The target was a DUF5615 domain-containing protein from Caulobacteraceae: MKFLVDAQLPPSLAQWLRGKGHEADHVISVAALDAPDAVIWDLAIQNDYVIVTKDRDFVEWARSRRPRARIVWVRLGNMRREVLEARMDQAWPELERALASLVSVIEVGR

The starting antibody Fv had heavy (HC) and light (LC) chains, each numbered sequentially: VH: QVQLVQSGAEVKKPGASVKVSCKGSGYDFTYSFMHWVRQAPGQRLEWIGEIFAKLEETKYNQKFKGRVTLTVDISASTAYMELSSLRSEDTAVYYCARFAYLVTEFYTIWGQGTLVTVSS VL: DVVMTQSPLSLPVTPGEPASISCRSSQSLLKNDFNIYLNWYLQKPGQSPQLLIYGVSTRASGVPDRFSGSGSGTDFTLKISRVEAEDVGVYYCMQKHGNTYTFGQGTKVEIK

Computed backbone of the complex, before any changes:
Amino acid sequence: MKFLVDAQLPPSLAQWLRGKGHEADHVISVAALDAPDAVIWDLAIQNDYVIVTKDRDFVEWARSRRPRARIVWVRLGNMRREVLEARMDQAWPELERALASLVSVIEVGR
Amino acid sequence: QVQLVQSGAEVKKPGASVKVSCKGSGYDFTYSFMHWVRQAPGQRLEWIGEIFAKLEETKYNQKFKGRVTLTVDISASTAYMELSSLRSEDTAVYYCARFAYLVTEFYTIWGQGTLVTVSS
Amino acid sequence: DVVMTQSPLSLPVTPGEPASISCRSSQSLLKNDFNIYLNWYLQKPGQSPQLLIYGVSTRASGVPDRFSGSGSGTDFTLKISRVEAEDVGVYYCMQKHGNTYTFGQGTKVEIK
């Protein structure tokens, strides 16, 4: 699968996803940190990215009936990179199963 | 207003190359895709490839066997399609097209087309 | 590679009557059941293609409601409820599967 990590999440999360055997880019490498959300949405649809984000706006867009990107919605608070990666490791088995399913929005954390 | 304006018609001999230009206006060219499609006389539309301008990342229809090269000049908001080793069956109208998936809709804008004639 | 097959290839019509165009794909166009990238275009004589329908059934902005799309899996249909003189031209279905786009052969609609 191919992931696009949003500006609010660290570039190292894209490296973490690559360590799981996936393609992943951070928005800084394929656009800019200040790229409008509409650009990120179009890019994700055209290039088959799953968007990894904290931003509720992408989640609300993915619930529409138009061409849509899949969303991994990170609902974890601010945390150090190592803690974020540990929480993502704990979630990975369920996240991987959900990515193999028809679910368009996958929430991580509570 | 989004517009795509292409370069004029060309006549080429077999074995030559052609480079068609497509100038975009009215949108953010840097973070956009440009698609290229051709239509030989009496034939169906045929997708050639796409380029994402910011990274110059390209995807091509394999039928062109590496004869096609897509490029951009971001400062001029212009995309280019170069087709080499021309054959008579490459005679067609070549279109550039912008496909955009907006949040609530999909839209397309097509250039006016560029007739490329390959004749002995 | 996905092959798109249209029928009929030629469709003479009388103004005011309905028209129906079929498009069949060589494999299912479902992608994780999220998006079906199936569009319909009209190419009027001497013009570039114009979008009519995207995502199987959604009319593009400014397209009259006499145009409708339907279908799933491998079978898709464009309907014109009442053909008008300005509807003449060649109709194409187009799909996106993976990173490639393919078009049907076209259906020429003309007034008889």

All structures and binding outcomes described here were predicted by a model, not measured.

The first trial, HC H35S, replaced a CDR-H1 histidine that hydrogen-bonded to target Q46. For this variant, the predicted strength of binding shrank relative to the parent (the best design so far), and the change was dropped. No reliable pose emerged, but serine was probably too short to reach Q46.

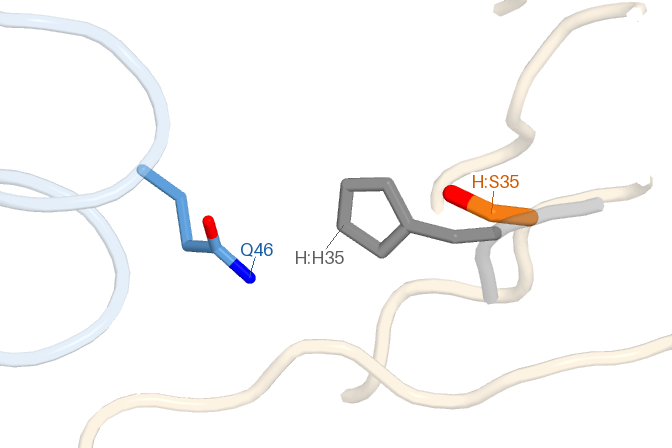
HC H35S beside target Q46, with the old side chain in gray, the new one in orange and the target in blue. In every panel, a dashed line is a polar contact in that particular model; a bond that most other predictions lack is treated as absent in the text.

LC K96H changed a CDR-L3 lysine that formed a salt bridge with target D48. It lowered predicted affinity and was set aside. The variant's pose was uncertain, although a mostly uncharged histidine would be expected to pair less well with aspartate.

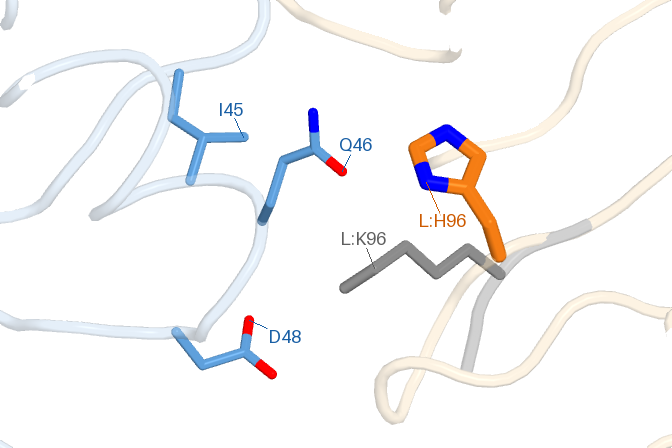
LC K96H laid onto the parent's pose, with target I45, Q46 and D48.

LC Y37T replaced a CDR-L1 tyrosine that rested against target I45 and P67. Modelled target engagement was reduced, so the parent was kept. The new contacts could not be established, but threonine likely covered less of this nonpolar patch than the ring had.

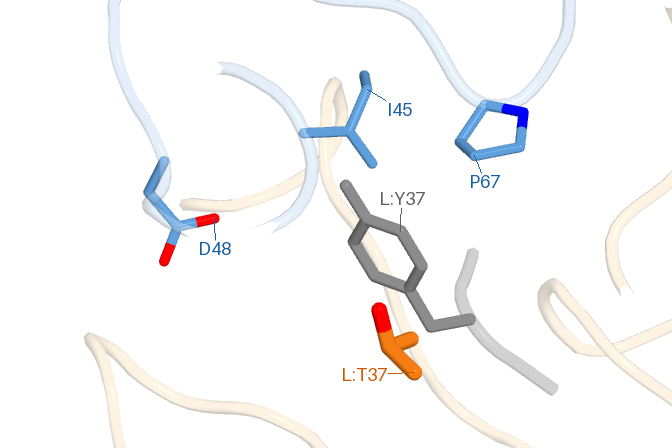
LC Y37T with target I45, D48 and P67.

HC F33Q put a polar side chain in place of a CDR-H1 phenylalanine that lay against target L43, Q46 and N47. The change was predicted to be unfavorable for binding and was discarded. The model did not settle on a pose; flexible glutamine was presumably a poor substitute for a flat ring on this helix.

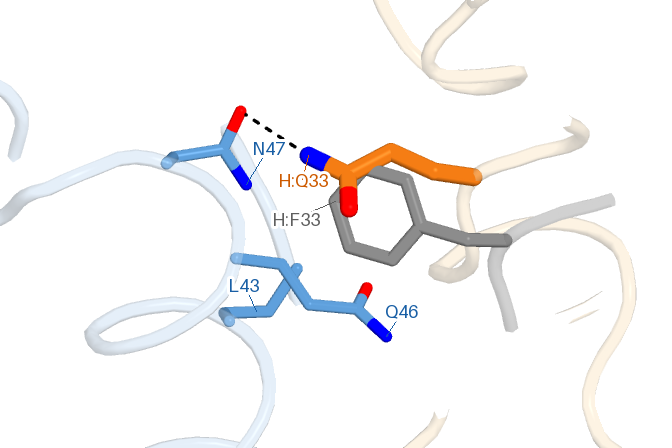
HC F33Q with target L43, Q46 and N47.

LC K96E reversed the charge of the lysine paired with target D48. Carrying it, the modelled complex appeared less stable than the parent's, and lysine stayed. The geometry was unresolved. Glutamate may have been repelled by D48, although loss of the positive charge alone would account for both this result and that of histidine.

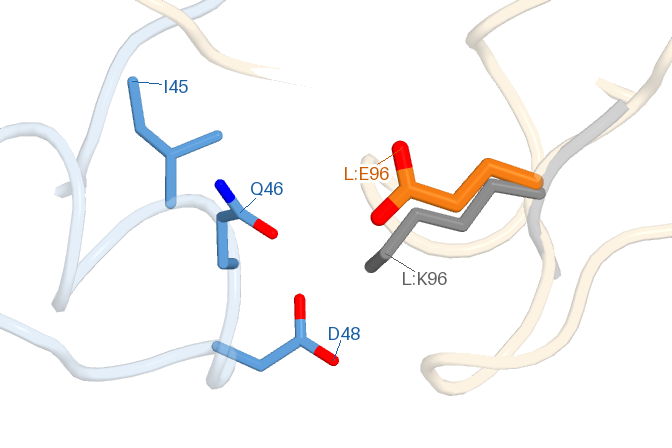
LC K96E laid onto the parent's pose, with target I45, Q46 and D48.

HC F33I exchanged the ring on target L43, Q46 and N47 for a branched aliphatic side chain. By the model's reckoning, the variant was a weaker binder than the parent, and it was not kept. It could not be placed with confidence, but the result suggested that hydrophobicity alone was insufficient here.

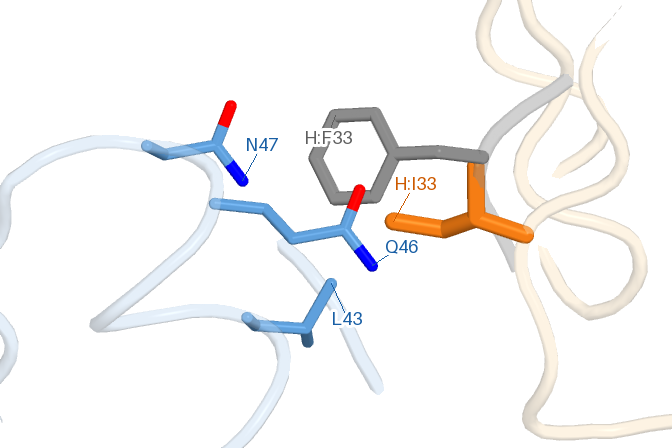
HC F33I with target L43, Q46 and N47.

HC F33L substituted leucine for the same phenylalanine on the target helix. The computed strength of binding fell, and phenylalanine was retained. Again no dependable pose was obtained. Together, the three substitutions pointed to a need for the broad face of an aromatic ring.

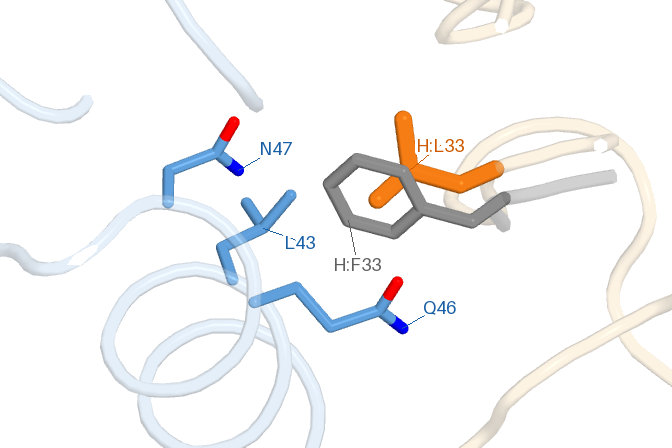
HC F33L with target L43, Q46 and N47.

HC Y101T changed a CDR-H3 tyrosine that contacted target I45, Q46 and P67 and hydrogen-bonded through its backbone to target D42. This lowered predicted affinity, leaving the parent in place. The binding mode was uncertain, but threonine was probably too small to span the same surface.

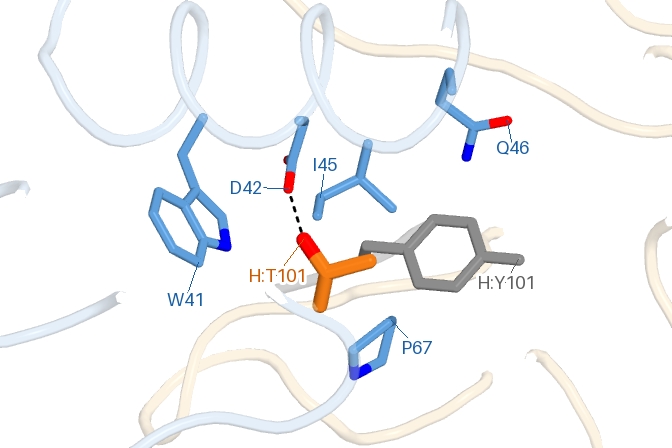
HC Y101T with target W41, D42, I45, Q46 and P67.

LC D33N neutralized a CDR-L1 aspartate that had no persistent contact with the target. Predicted target engagement improved, and the variant became the parent. The asparagine made no lasting contact either, but nearby LC Y37 gained a hydrogen bond to the backbone of target I45. Removing the charge may have let the loop settle differently, though the contacts offered no direct explanation.

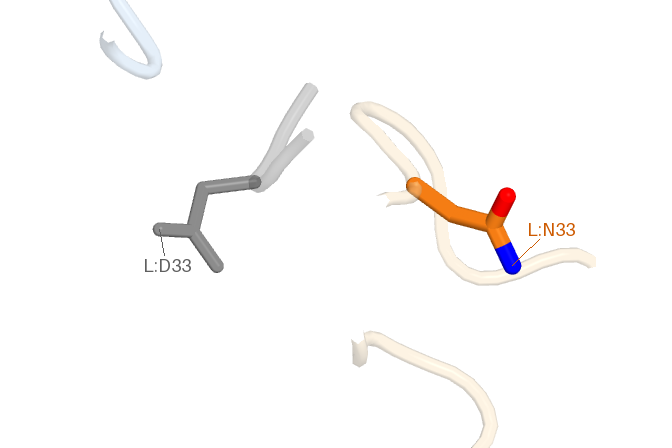
LC D33N with the earlier binder laid onto the new pose and no target residue close enough to draw.

HC V103G removed the side chain of a CDR-H3 valine that sat against target A38 and W61 and whose backbone hydrogen-bonded to target R65. It was computed to be strongly unfavorable for binding and was rejected. No trustworthy pose resulted. Glycine likely both gave up the nonpolar packing and loosened the loop.

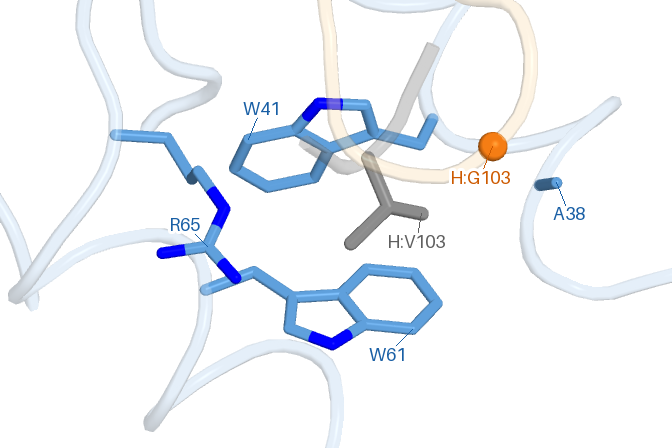
HC V103G laid onto the parent's pose, with target A38, W41, W61 and R65.

HC F52Y added a hydroxyl to a CDR-H2 phenylalanine that leaned on target L43. With this change, the modelled complex appeared far more stable than the parent's, and the variant was carried forward. Tyrosine kept the L43 contact and formed a hydrogen bond to the backbone of target V30. That new anchor apparently outweighed losses elsewhere: the hydrogen bonds from HC H35 to target Q46 and from LC Y37 to target I45, and the contact of LC F34 with target L102.

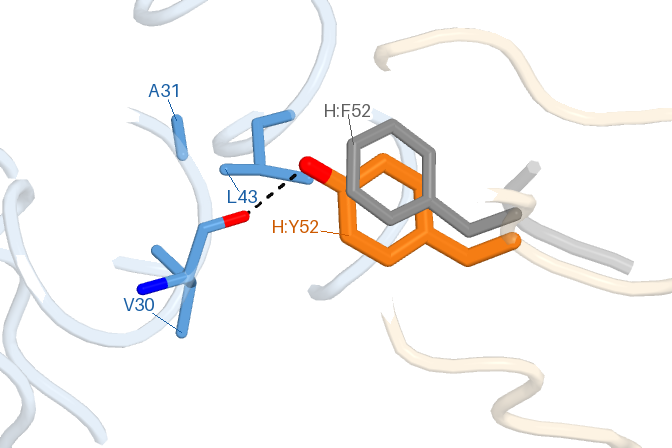
HC F52Y with target V30, A31 and L43.

HC Y101W enlarged the CDR-H3 ring that lay on target I45, Q46 and P67. The model rated the variant a weaker binder than the parent, so tyrosine stayed. Tryptophan touched the same residues and preserved the bond from its backbone to target D42, so the contacts did not explain the decline.

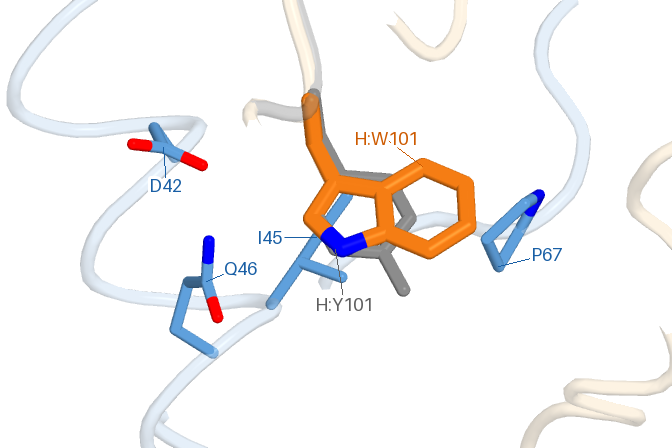
HC Y101W with target D42, I45, Q46 and P67.

LC Y54I replaced a framework tyrosine that only grazed target R66 and P67. For this variant, the predicted strength of binding shrank sharply, and the change was dropped. Isoleucine brushed P67 alone, while LC Y37 gained hydrogen bonds to target D48 and the backbone of target I45. These shifts did not account for so large a loss; the tyrosine may have helped support the neighboring binding loops.

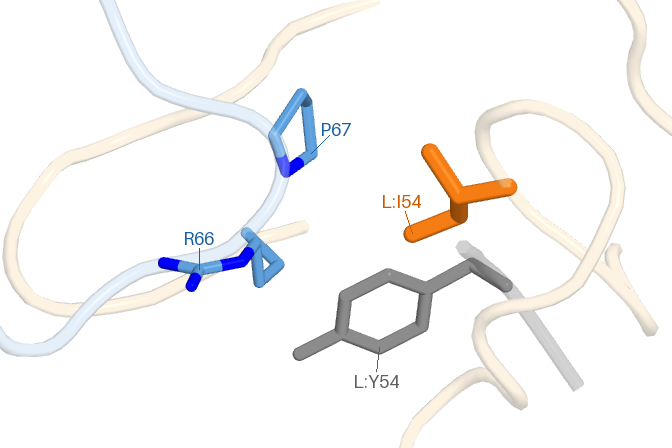
LC Y54I with target R66 and P67.

LC F34G removed a CDR-L1 ring that pressed against target R68, R70 and S104. It raised predicted affinity and was adopted into the parent. Glycine made only glancing contact with target R68 and L102, but its neighbors engaged more closely. LC K31 formed a salt bridge with target D48, the backbone of LC N33 hydrogen-bonded to target R68, and LC Y37 regained its bond to the backbone of target I45. Less bulk or more backbone freedom probably allowed the loop to make these polar contacts.

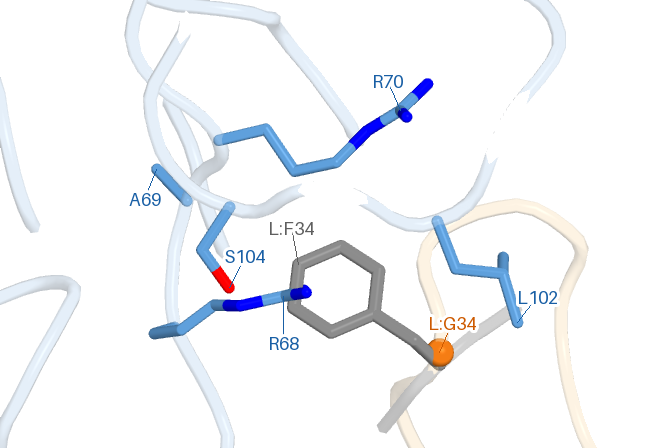
LC F34G with target R68, A69, R70, L102 and S104.

HC Y101L put an aliphatic side chain in place of the tyrosine spanning target I45, Q46 and P67. Computed target engagement was greatly reduced, and the parent was retained. Leucine touched only Q46, its backbone no longer bonded to target D42, and LC Y37 lost its packing against target I45. The ring therefore seemed to help seat both chains on this helix.

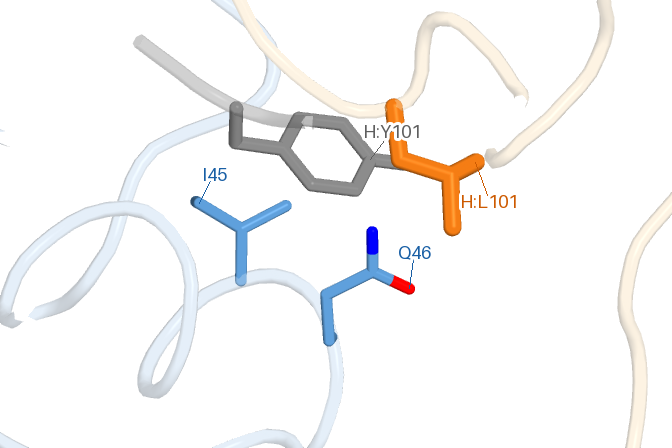
HC Y101L with target I45 and Q46, the earlier binder laid onto the new pose.

HC Y101H exchanged the same tyrosine on target I45, Q46 and P67 for a smaller, more polar ring. It was predicted to be highly unfavorable for binding and was not kept. Histidine preserved the backbone bond to target D42 and added a side-chain bond to it, but packed only against I45. Backbone hydrogen bonds from HC F99 to target Q46 and from LC N33 to target R68 also disappeared. The extra polar contact apparently could not offset these losses.

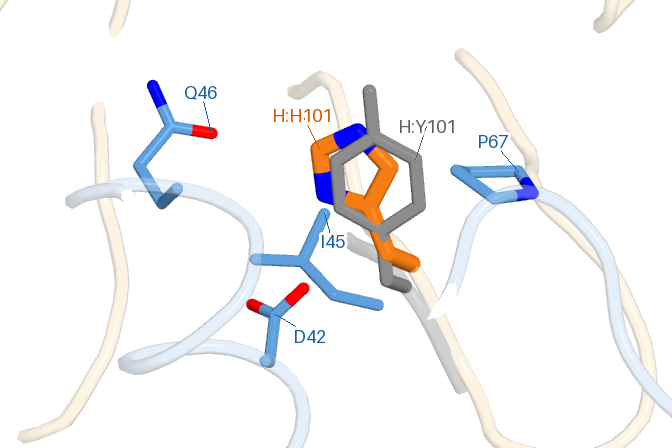
HC Y101H with target D42, I45, Q46 and P67.

The best design overall carried HC F52Y + LC D33N + LC F34G, had a confidently modelled interface and was predicted to bind far better than the starting Fv: VH: QVQLVQSGAEVKKPGASVKVSCKGSGYDFTYSFMHWVRQAPGQRLEWIGEIYAKLEETKYNQKFKGRVTLTVDISASTAYMELSSLRSEDTAVYYCARFAYLVTEFYTIWGQGTLVTVSS VL: DVVMTQSPLSLPVTPGEPASISCRSSQSLLKNNGNIYLNWYLQKPGQSPQLLIYGVSTRASGVPDRFSGSGSGTDFTLKISRVEAEDVGVYYCMQKHGNTYTFGQGTKVEIK

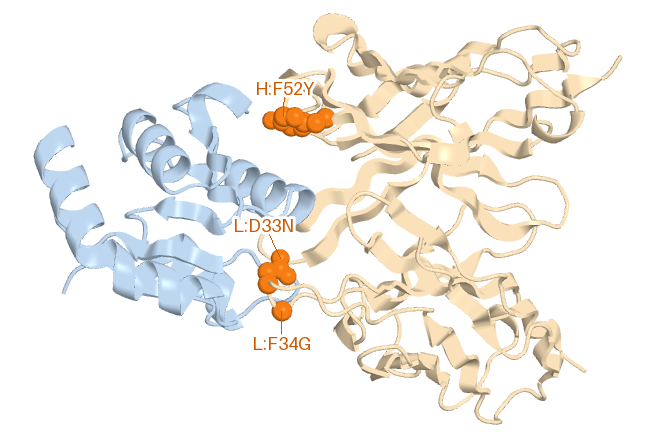
The final complex, with the target in pale blue, the binder in pale orange and the side chains that differ from the start as orange spheres.

The predictions favored a binder that covered the target helix from D42 to N47, and the adjacent target P67, with well-fitted aromatic rings. Phenylalanine was preferred at HC 33 and tyrosine at HC 101 and LC 37, while tyrosine at HC 52 combined packing with a hydrogen bond to the backbone of target V30. Around this core, they favored valine at HC 103 against target A38 and W61, histidine at HC 35 and the framework tyrosine at LC 54. Lysine was preferred at LC 96, although in the final model it bonded to the backbone of target Q46 and LC K31 supplied the salt bridge to target D48. Near target R68, CDR-L1 did best with a neutral asparagine at LC 33 and glycine at LC 34. The predictions argued against an acidic residue at LC 33 or LC 96, a bulky ring at LC 34, glycine at HC 103, smaller or aliphatic replacements for the core rings, and tryptophan at HC 101.